# Substitutions in a nanobody against a Roadblock/LAMTOR2 domain

A tyrosine, with its aromatic ring and hydrogen-bonding hydroxyl, sits on a strand of the target among leucines, valine and alanines, bordered by charged residues. This site belongs to a Roadblock/LAMTOR2 domain-containing protein from an Actinomycetota bacterium, and the binder is a 119-residue nanobody. All structures and binding effects described here come from computation rather than measurement.

Target sequence: MHPTPDLENVLRDLDRHVSADGWNQPPRLFALVAEDGGVSVVEQPWESNGEDVLRDLARISWPSDVTGAALSVQRILEPDHDVRLTVGALRTQEVATALRYRAHDQDAEVAIAANLAPRLERAVWDTLQG

Starting nanobody: QVQLVESGGGLVQAGGTLKLSCAASGSIDRFILMAWYRQAPGKQRELVASINLAGHAEYADSVKGRFTISKDNAENTLYLRMNSLKPEDTAVYYCKAVRLGFLDFDEYWGQGTQVTVSS

This is the structural model for those sequences.
Amino acid sequence: MHPTPDLENVLRDLDRHVSADGWNQPPRLFALVAEDGGVSVVEQPWESNGEDVLRDLARISWPSDVTGAALSVQRILEPDHDVRLTVGALRTQEVATALRYRAHDQDAEVAIAANLAPRLERAVWDTLQG
Amino acid sequence: QVQLVESGGGLVQAGGTLKLSCAASGSIDRFILMAWYRQAPGKQRELVASINLAGHAEYADSVKGRFTISKDNAENTLYLRMNSLKPEDTAVYYCKAVRLGFLDFDEYWGQGTQVTVSS
């Protein structure tokens, strides 16, 4: 039996990976695939410009070997105060969001919690439901 | 549905100190940003200080070194300690709280508390 991935650790690693490419990125979509000893994160080619992320998500469906999904999206909090959200869900209904502030753009400052972005978390989880 | 109520404003002489409080009607542990804004008569509302989920603060240049923002998650309260007050700090001070919404942010505002600094 393979261990269930720790969604929090996956999102921390994914946030770091995406953040290495800087700010002003389009939304990015990732499949989480279980494998021996952990989880593979596989970025999906995705033609989203961020204008209607929820509509774009609603078109996603995943093969059965995909055990989770994650979305990276940037949002403007106030003029010049951007945030990056890395929102993840597992088929087991576990959800979480990693939050990075552009004003405090350091790995140690990333906050990760469930229900931080409940509507986006639900939208990502819904892609796993068929 | 979250209510924010400011208190602690009043009249103070220049050089004085005030501490503002903003009490929330519910938990503040999911607000990704809480902030104090102020609005002087005839001016637009401006950011004074903000504090993020991890407790890190940002300040307007005009108040750096004089004002301190803080929060207490157990008391569901945001604070602004204002030292070395100047007449230019005279304004209505508003509490703002932000959490993640559907596609955007849900923003909540208090009704404000008056601060008047006499020379």

Residues are numbered sequentially along each chain, without an antibody numbering scheme. Initially, the binder's CDR1 loop meets target L77, L99, A114 and L116, as well as the tyrosine, Y101. CDR2 reaches target Y101, H104, E109, A111 and L116, while CDR3 extends across target L54, R75 to E78, L85, L116, A117 and R119. Each step alters the best design so far, called the reference, and is compared with it.

## Step 1: L100G and L103V

On this prediction, L100G with L103V would make binding much weaker. In CDR3, binder L100 rests against target L85, L116 and A117, whereas glycine offers only a backbone hydrogen bond to L116. Binder L103 contacts target L54 and bonds through its backbone to R75, both of which valine scarcely reaches. Lost hydrophobic packing is a likely cause, and a new salt bridge from binder D106 to target R119 does not compensate. The starting design remains the reference.

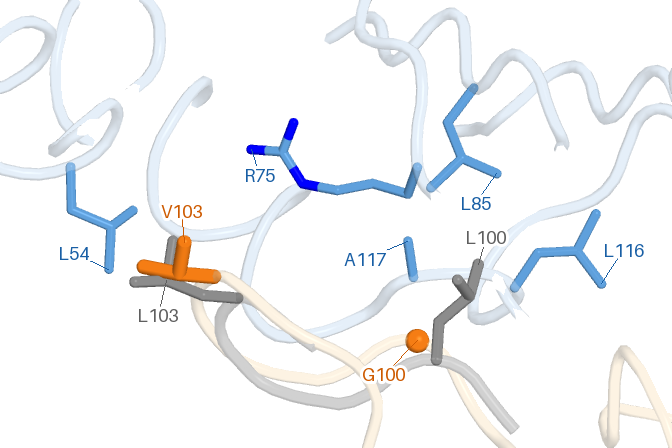
L100G and L103V near target L54, R75, L85, L116 and A117, with old side chains gray, new ones orange and target residues blue. Only one of the repeated predictions is pictured each time, with dashes for its possible hydrogen bonds; the text counts only contacts that most of the models share.

## Step 2: L100I and E107Y

L100I with E107Y is predicted to improve binding. Isoleucine keeps the contacts with target L85, L116 and A117. Further along CDR3, binder E107 places a negative charge near target E78, while the neutral tyrosine only grazes it. Relief of this repulsion plausibly explains the gain, despite a lost hydrogen bond from binder framework residue Y37 to E78. Both substitutions enter the reference.

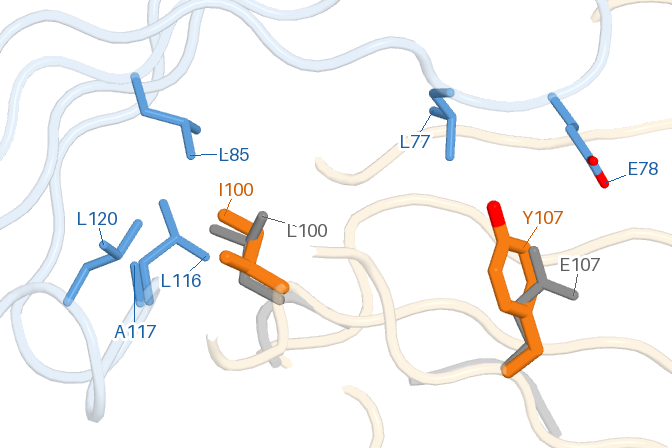
L100I and E107Y with target L77, E78, L85, L116, A117 and L120.

## Step 3: A54L and F102L

For the variant with A54L and F102L, predicted affinity rises relative to the reference. In CDR2, binder A54 hardly reaches target E109, but the longer leucine lies against both E109 and A111. In CDR3, L102 preserves the phenylalanine's contacts with target L54 and R119. Added packing at binder position 54 or an easier fit at 102 could be responsible, and both changes are carried forward.

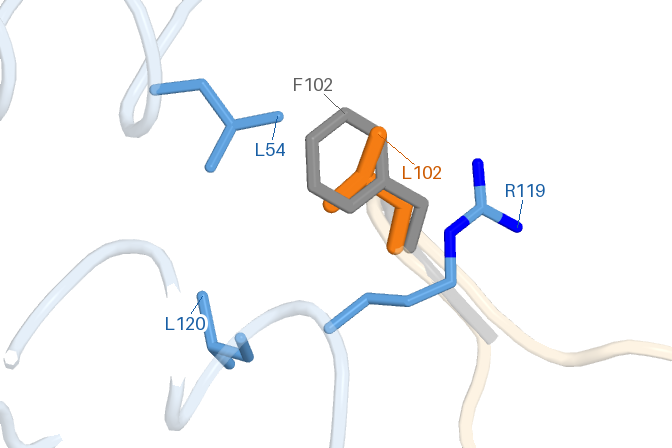
F102L beside target L54, R119 and L120.

## Step 4: L102Q and F105G

The computed outcome of L102Q with F105G is a less stable complex. Binder L102 contacts target L54 and R119, and F105 covers R75, I76, L77 and V83; neither replacement holds a steady contact. Binder L33 and L103 also lose their packing against target L77 and L54, respectively. Introducing a polar side chain and a flexible glycine together may loosen CDR3. The reference is retained.

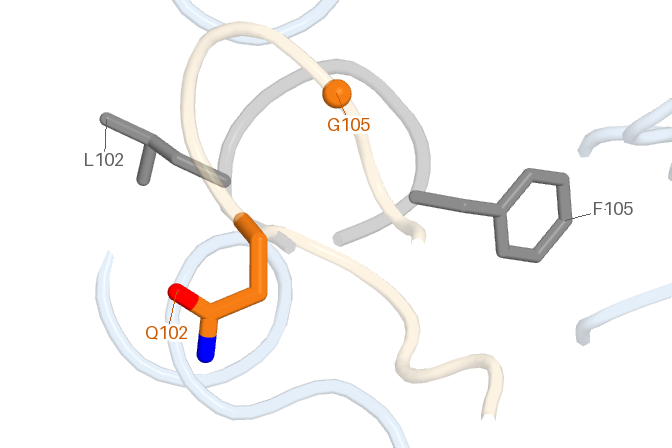
L102Q and F105G, with the old binder laid onto the new pose and no target residue near enough to draw.

## Step 5: L33F and I100V

Once L33F and I100V are in the sequence, affinity is expected to be about the same. In CDR1, binder position 33 exchanges target L77 for H81. The smaller V100 keeps target L85 and A117 but loses L116. Binder Y107 now meets L77, and binder K96 forms a salt bridge with target E78, which may offset the losses. Neither substitution is kept.

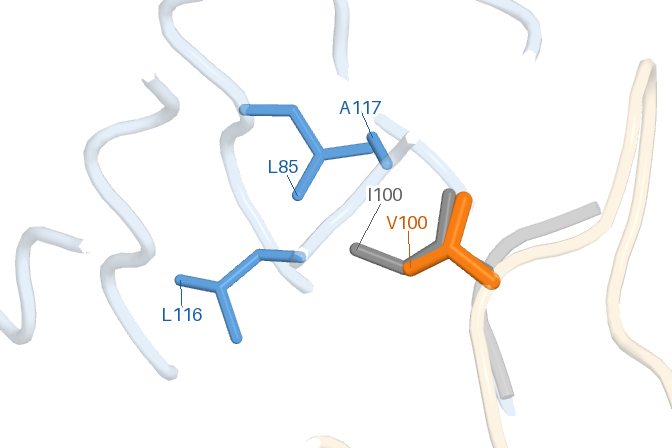
I100V beside target L85, L116 and A117.

## Step 6: L102I and L103Y

There is reason to expect that L102I with L103Y makes binding neither stronger nor weaker. Binder I102 retains target L54 and R119 and adds a backbone hydrogen bond to R75. Y103 preserves the leucine's contact with target L54 and its backbone bond to R75, while also touching and hydrogen-bonding to target D52. The extra bonds may do little more than replace bonds to water. The reference stands.

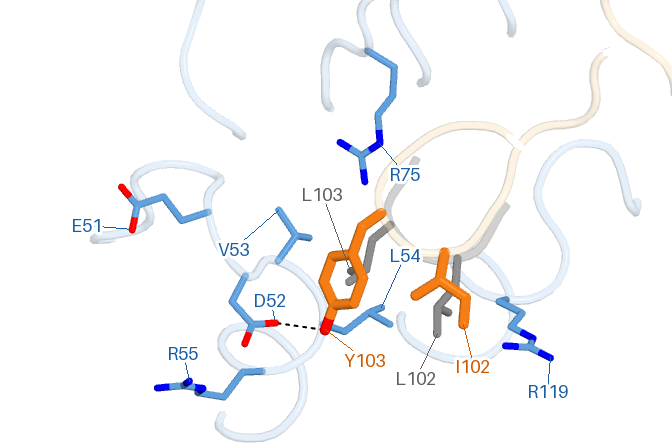
L102I and L103Y with target D52, L54, R75 and R119 among the surrounding residues.

## Step 7: L54T and F105Y

On this prediction, L54T with F105Y would leave binding much as it is. Threonine at binder position 54 largely gives up the leucine's packing against target E109 and A111. Y105 keeps target R75, I76 and L77, loses V83 and gains a hydrogen bond to the R75 backbone. Either these effects cancel, or the packing at binder position 54 matters only modestly. The pair is not adopted.

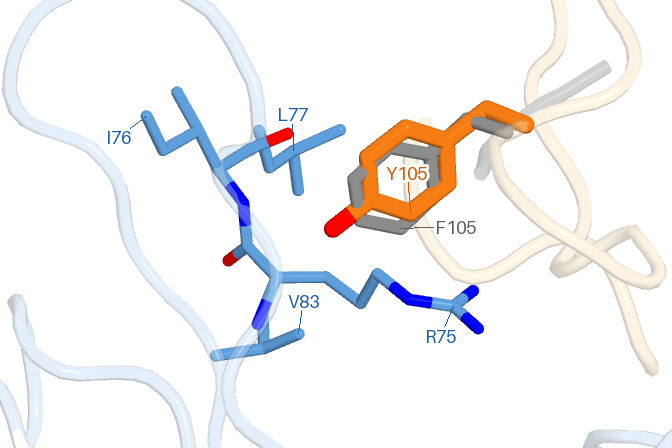
F105Y against target R75, I76, L77 and V83.

## Step 8: I100Y and L102F

I100Y with L102F is expected to impair binding. Binder Y100 keeps target L85 and A117, loses L116, and reaches L120 and R75, hydrogen-bonding to the latter. F102 touches target L54 and R119 just as leucine does. The aromatic rings may fit less comfortably than aliphatic side chains, and restoring F102 may undo part of the gain in step 3. The reference is unchanged.

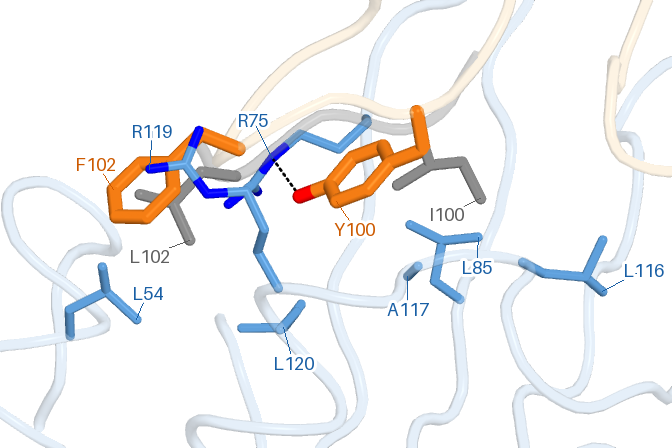
I100Y and L102F with target L54, R75, L85, L116, A117, R119 and L120.

## Step 9: L33I and L102N

For the variant with L33I and L102N, modelled affinity stays roughly level. Binder position 33 shifts from target L77 to Y101, and binder Y107 again picks up L77. N102 keeps target R119 but loses L54, suggesting that position 102 can accept a polar residue when the rest of CDR3 is intact. Neither change is carried forward.

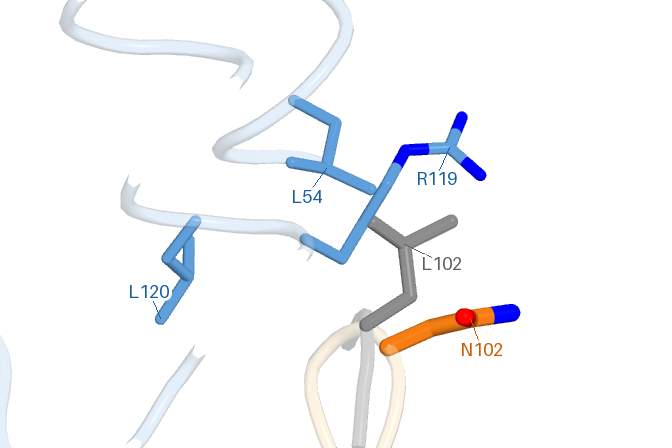
L102N near target L54, R119 and L120.

## Step 10: L102R and F105V

The predicted outcome of L102R with F105V is a complex of about equal stability. Binder R102 trades packing against target L54 and R119 for a backbone hydrogen bond to R119. V105 retains only R75 and L77 of the surface that phenylalanine covers. New contacts from binder D104 to target R75 and from binder K96 to target E78 may balance the reduced packing. The reference stays in place.

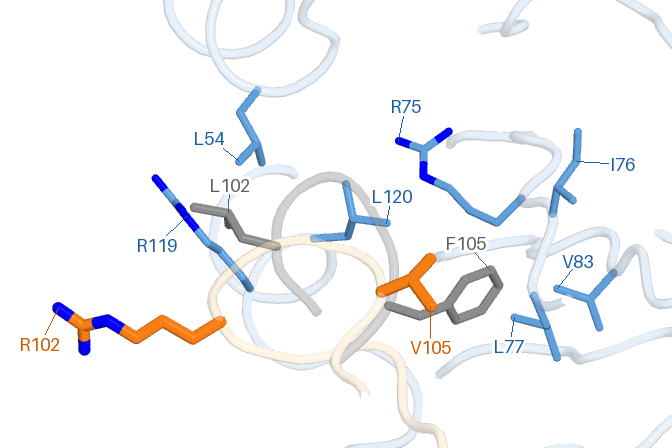
L102R and F105V with target L54, R75, I76, L77, V83 and R119.

## Step 11: L54I and I100L

With L54I and I100L in the sequence, predicted affinity is essentially unchanged. Binder I54 keeps target E109 and A111 and adds Y101, while L100 contacts target L85, L116 and A117 as isoleucine does. The isomers appear interchangeable, which indirectly points to E107Y as the useful change in step 2. The pair is set aside.

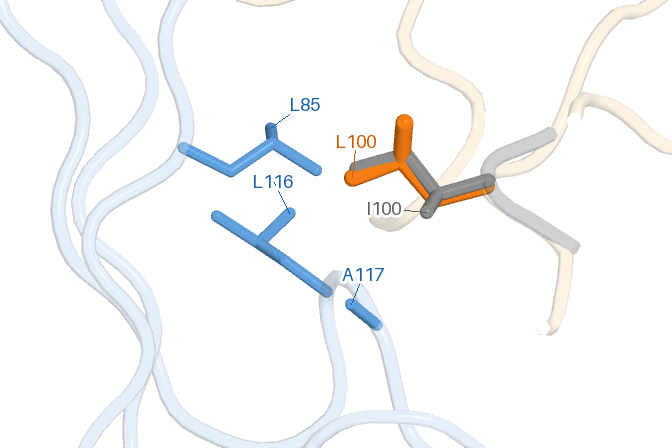
I100L beside target L85, L116 and A117.

## Step 12: L33G and L53E

There is reason to expect that L33G with L53E makes binding far weaker. Glycine loses the contact of binder L33 with target L77. In CDR2, E53 keeps the backbone hydrogen bond to target Y101 but leaves L116 for L99 and Y101, putting a charge in largely nonpolar surroundings. Binder R30 also loses its bond to the target A114 backbone. Burying a carboxylate is probably costly, although the glycine may share the responsibility. The reference is kept.

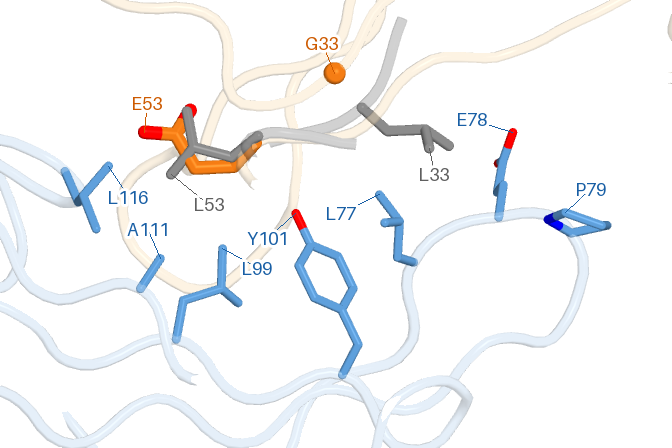
L33G and L53E with target L77, L99, Y101, A111 and L116 among the residues drawn.

## Step 13: L102M and F105I

On this prediction, L102M with F105I would make little difference to binding. As in step 10, binder position 102 exchanges its packing for a backbone hydrogen bond to target R119, and position 105 keeps only target R75 and L77. A new salt bridge from binder D104 to R75 may make up the difference. Neither substitution is retained.

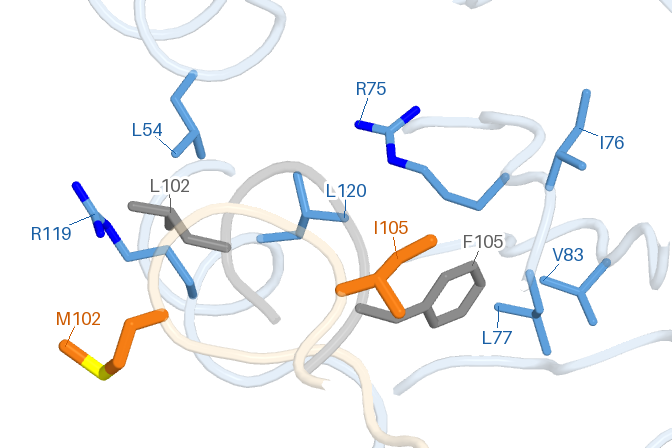
L102M and F105I with target L54, R75, I76, L77, V83 and R119.

## Step 14: A57T and F105M

A57T with F105M is predicted to strengthen binding. Binder position 57, in CDR2, has no steady target contact as either residue. M105 only brushes target R75, I76 and V83, where phenylalanine packs closely. Binder Y107 gains a hydrogen bond to the target E78 backbone, which may help, but the contacts do not clearly explain the result. This variant becomes the reference.

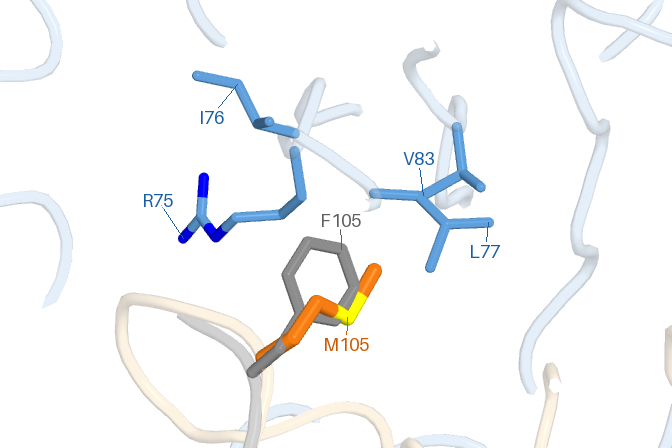
F105M near target R75, I76, L77 and V83.

## Step 15: R30Q and M105Y

For the variant with R30Q and M105Y, computed affinity falls sharply. In CDR1, binder R30 hydrogen-bonds to the target A114 backbone and lies along N115 and L116, whereas glutamine makes no lasting contact. Y105 restores packing against target R75, I76 and L77 and bonds to the R75 backbone, but binder Y107 loses its hold on target E78. Since Y105 is tolerated in step 7, losing the arginine is the likelier cause, though the changes at Y107 may contribute. Both substitutions are discarded.

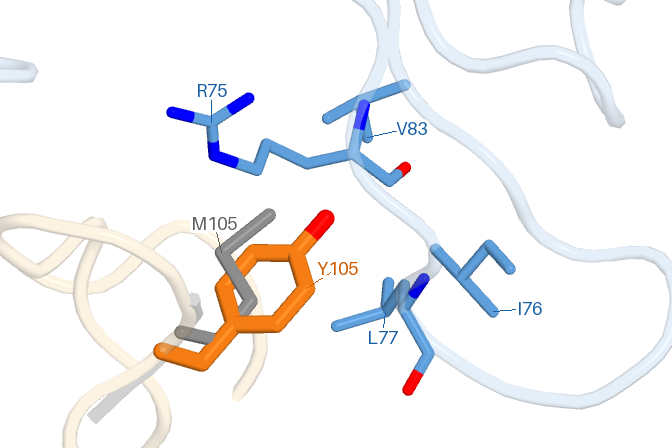
M105Y against target R75, I76, L77 and V83.

## The resulting design

The best design overall comes from step 14 and carries A54L, A57T, L100I, F102L, F105M and E107Y. It is predicted to bind far better than the starting nanobody, and its interface is modelled with confidence.

Final nanobody: QVQLVESGGGLVQAGGTLKLSCAASGSIDRFILMAWYRQAPGKQRELVASINLLGHTEYADSVKGRFTISKDNAENTLYLRMNSLKPEDTAVYYCKAVRIGLLDMDYYWGQGTQVTVSS

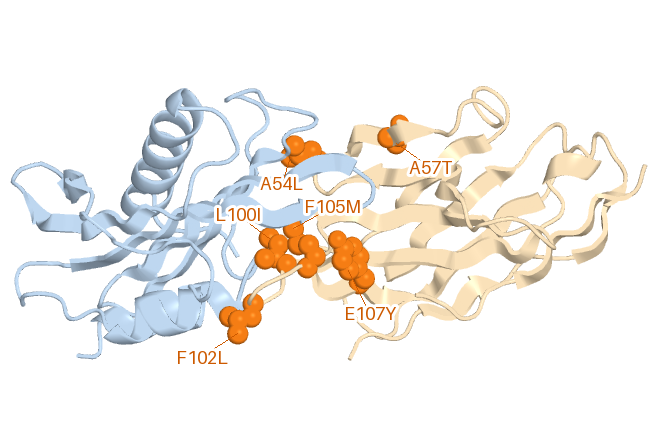
The whole final complex, with the target pale blue, the binder pale orange and side chains that differ from the start shown as orange spheres.

## What the target asks of a binder

Because every step pairs substitutions, preferences at single positions remain inferences. The predictions favor hydrophobic coverage around target L85, L116 and A117, supplied by leucine, isoleucine or valine at binder position 100 and leucine at 53. They also favor arginine at binder position 30, reaching the target A114 backbone. Binder I32 and L53 hold target Y101 through backbone hydrogen bonds in the final model, and L103 does the same for target R75, with leucine or tyrosine able to reach target L54 from that position.

Near target E78, the predictions prefer neutral tyrosine to glutamate at binder position 107. Binder positions 33, 54, 102 and 105 are more permissive, with leucine at the first three and methionine at 105 in the best design. The changes to avoid are those found in variants predicted to bind more weakly: glycine at binder positions 33, 100 or 105, glutamate at 53, glutamine at 30 or 102, valine at 103, and aromatic rings at 100 and 102 together.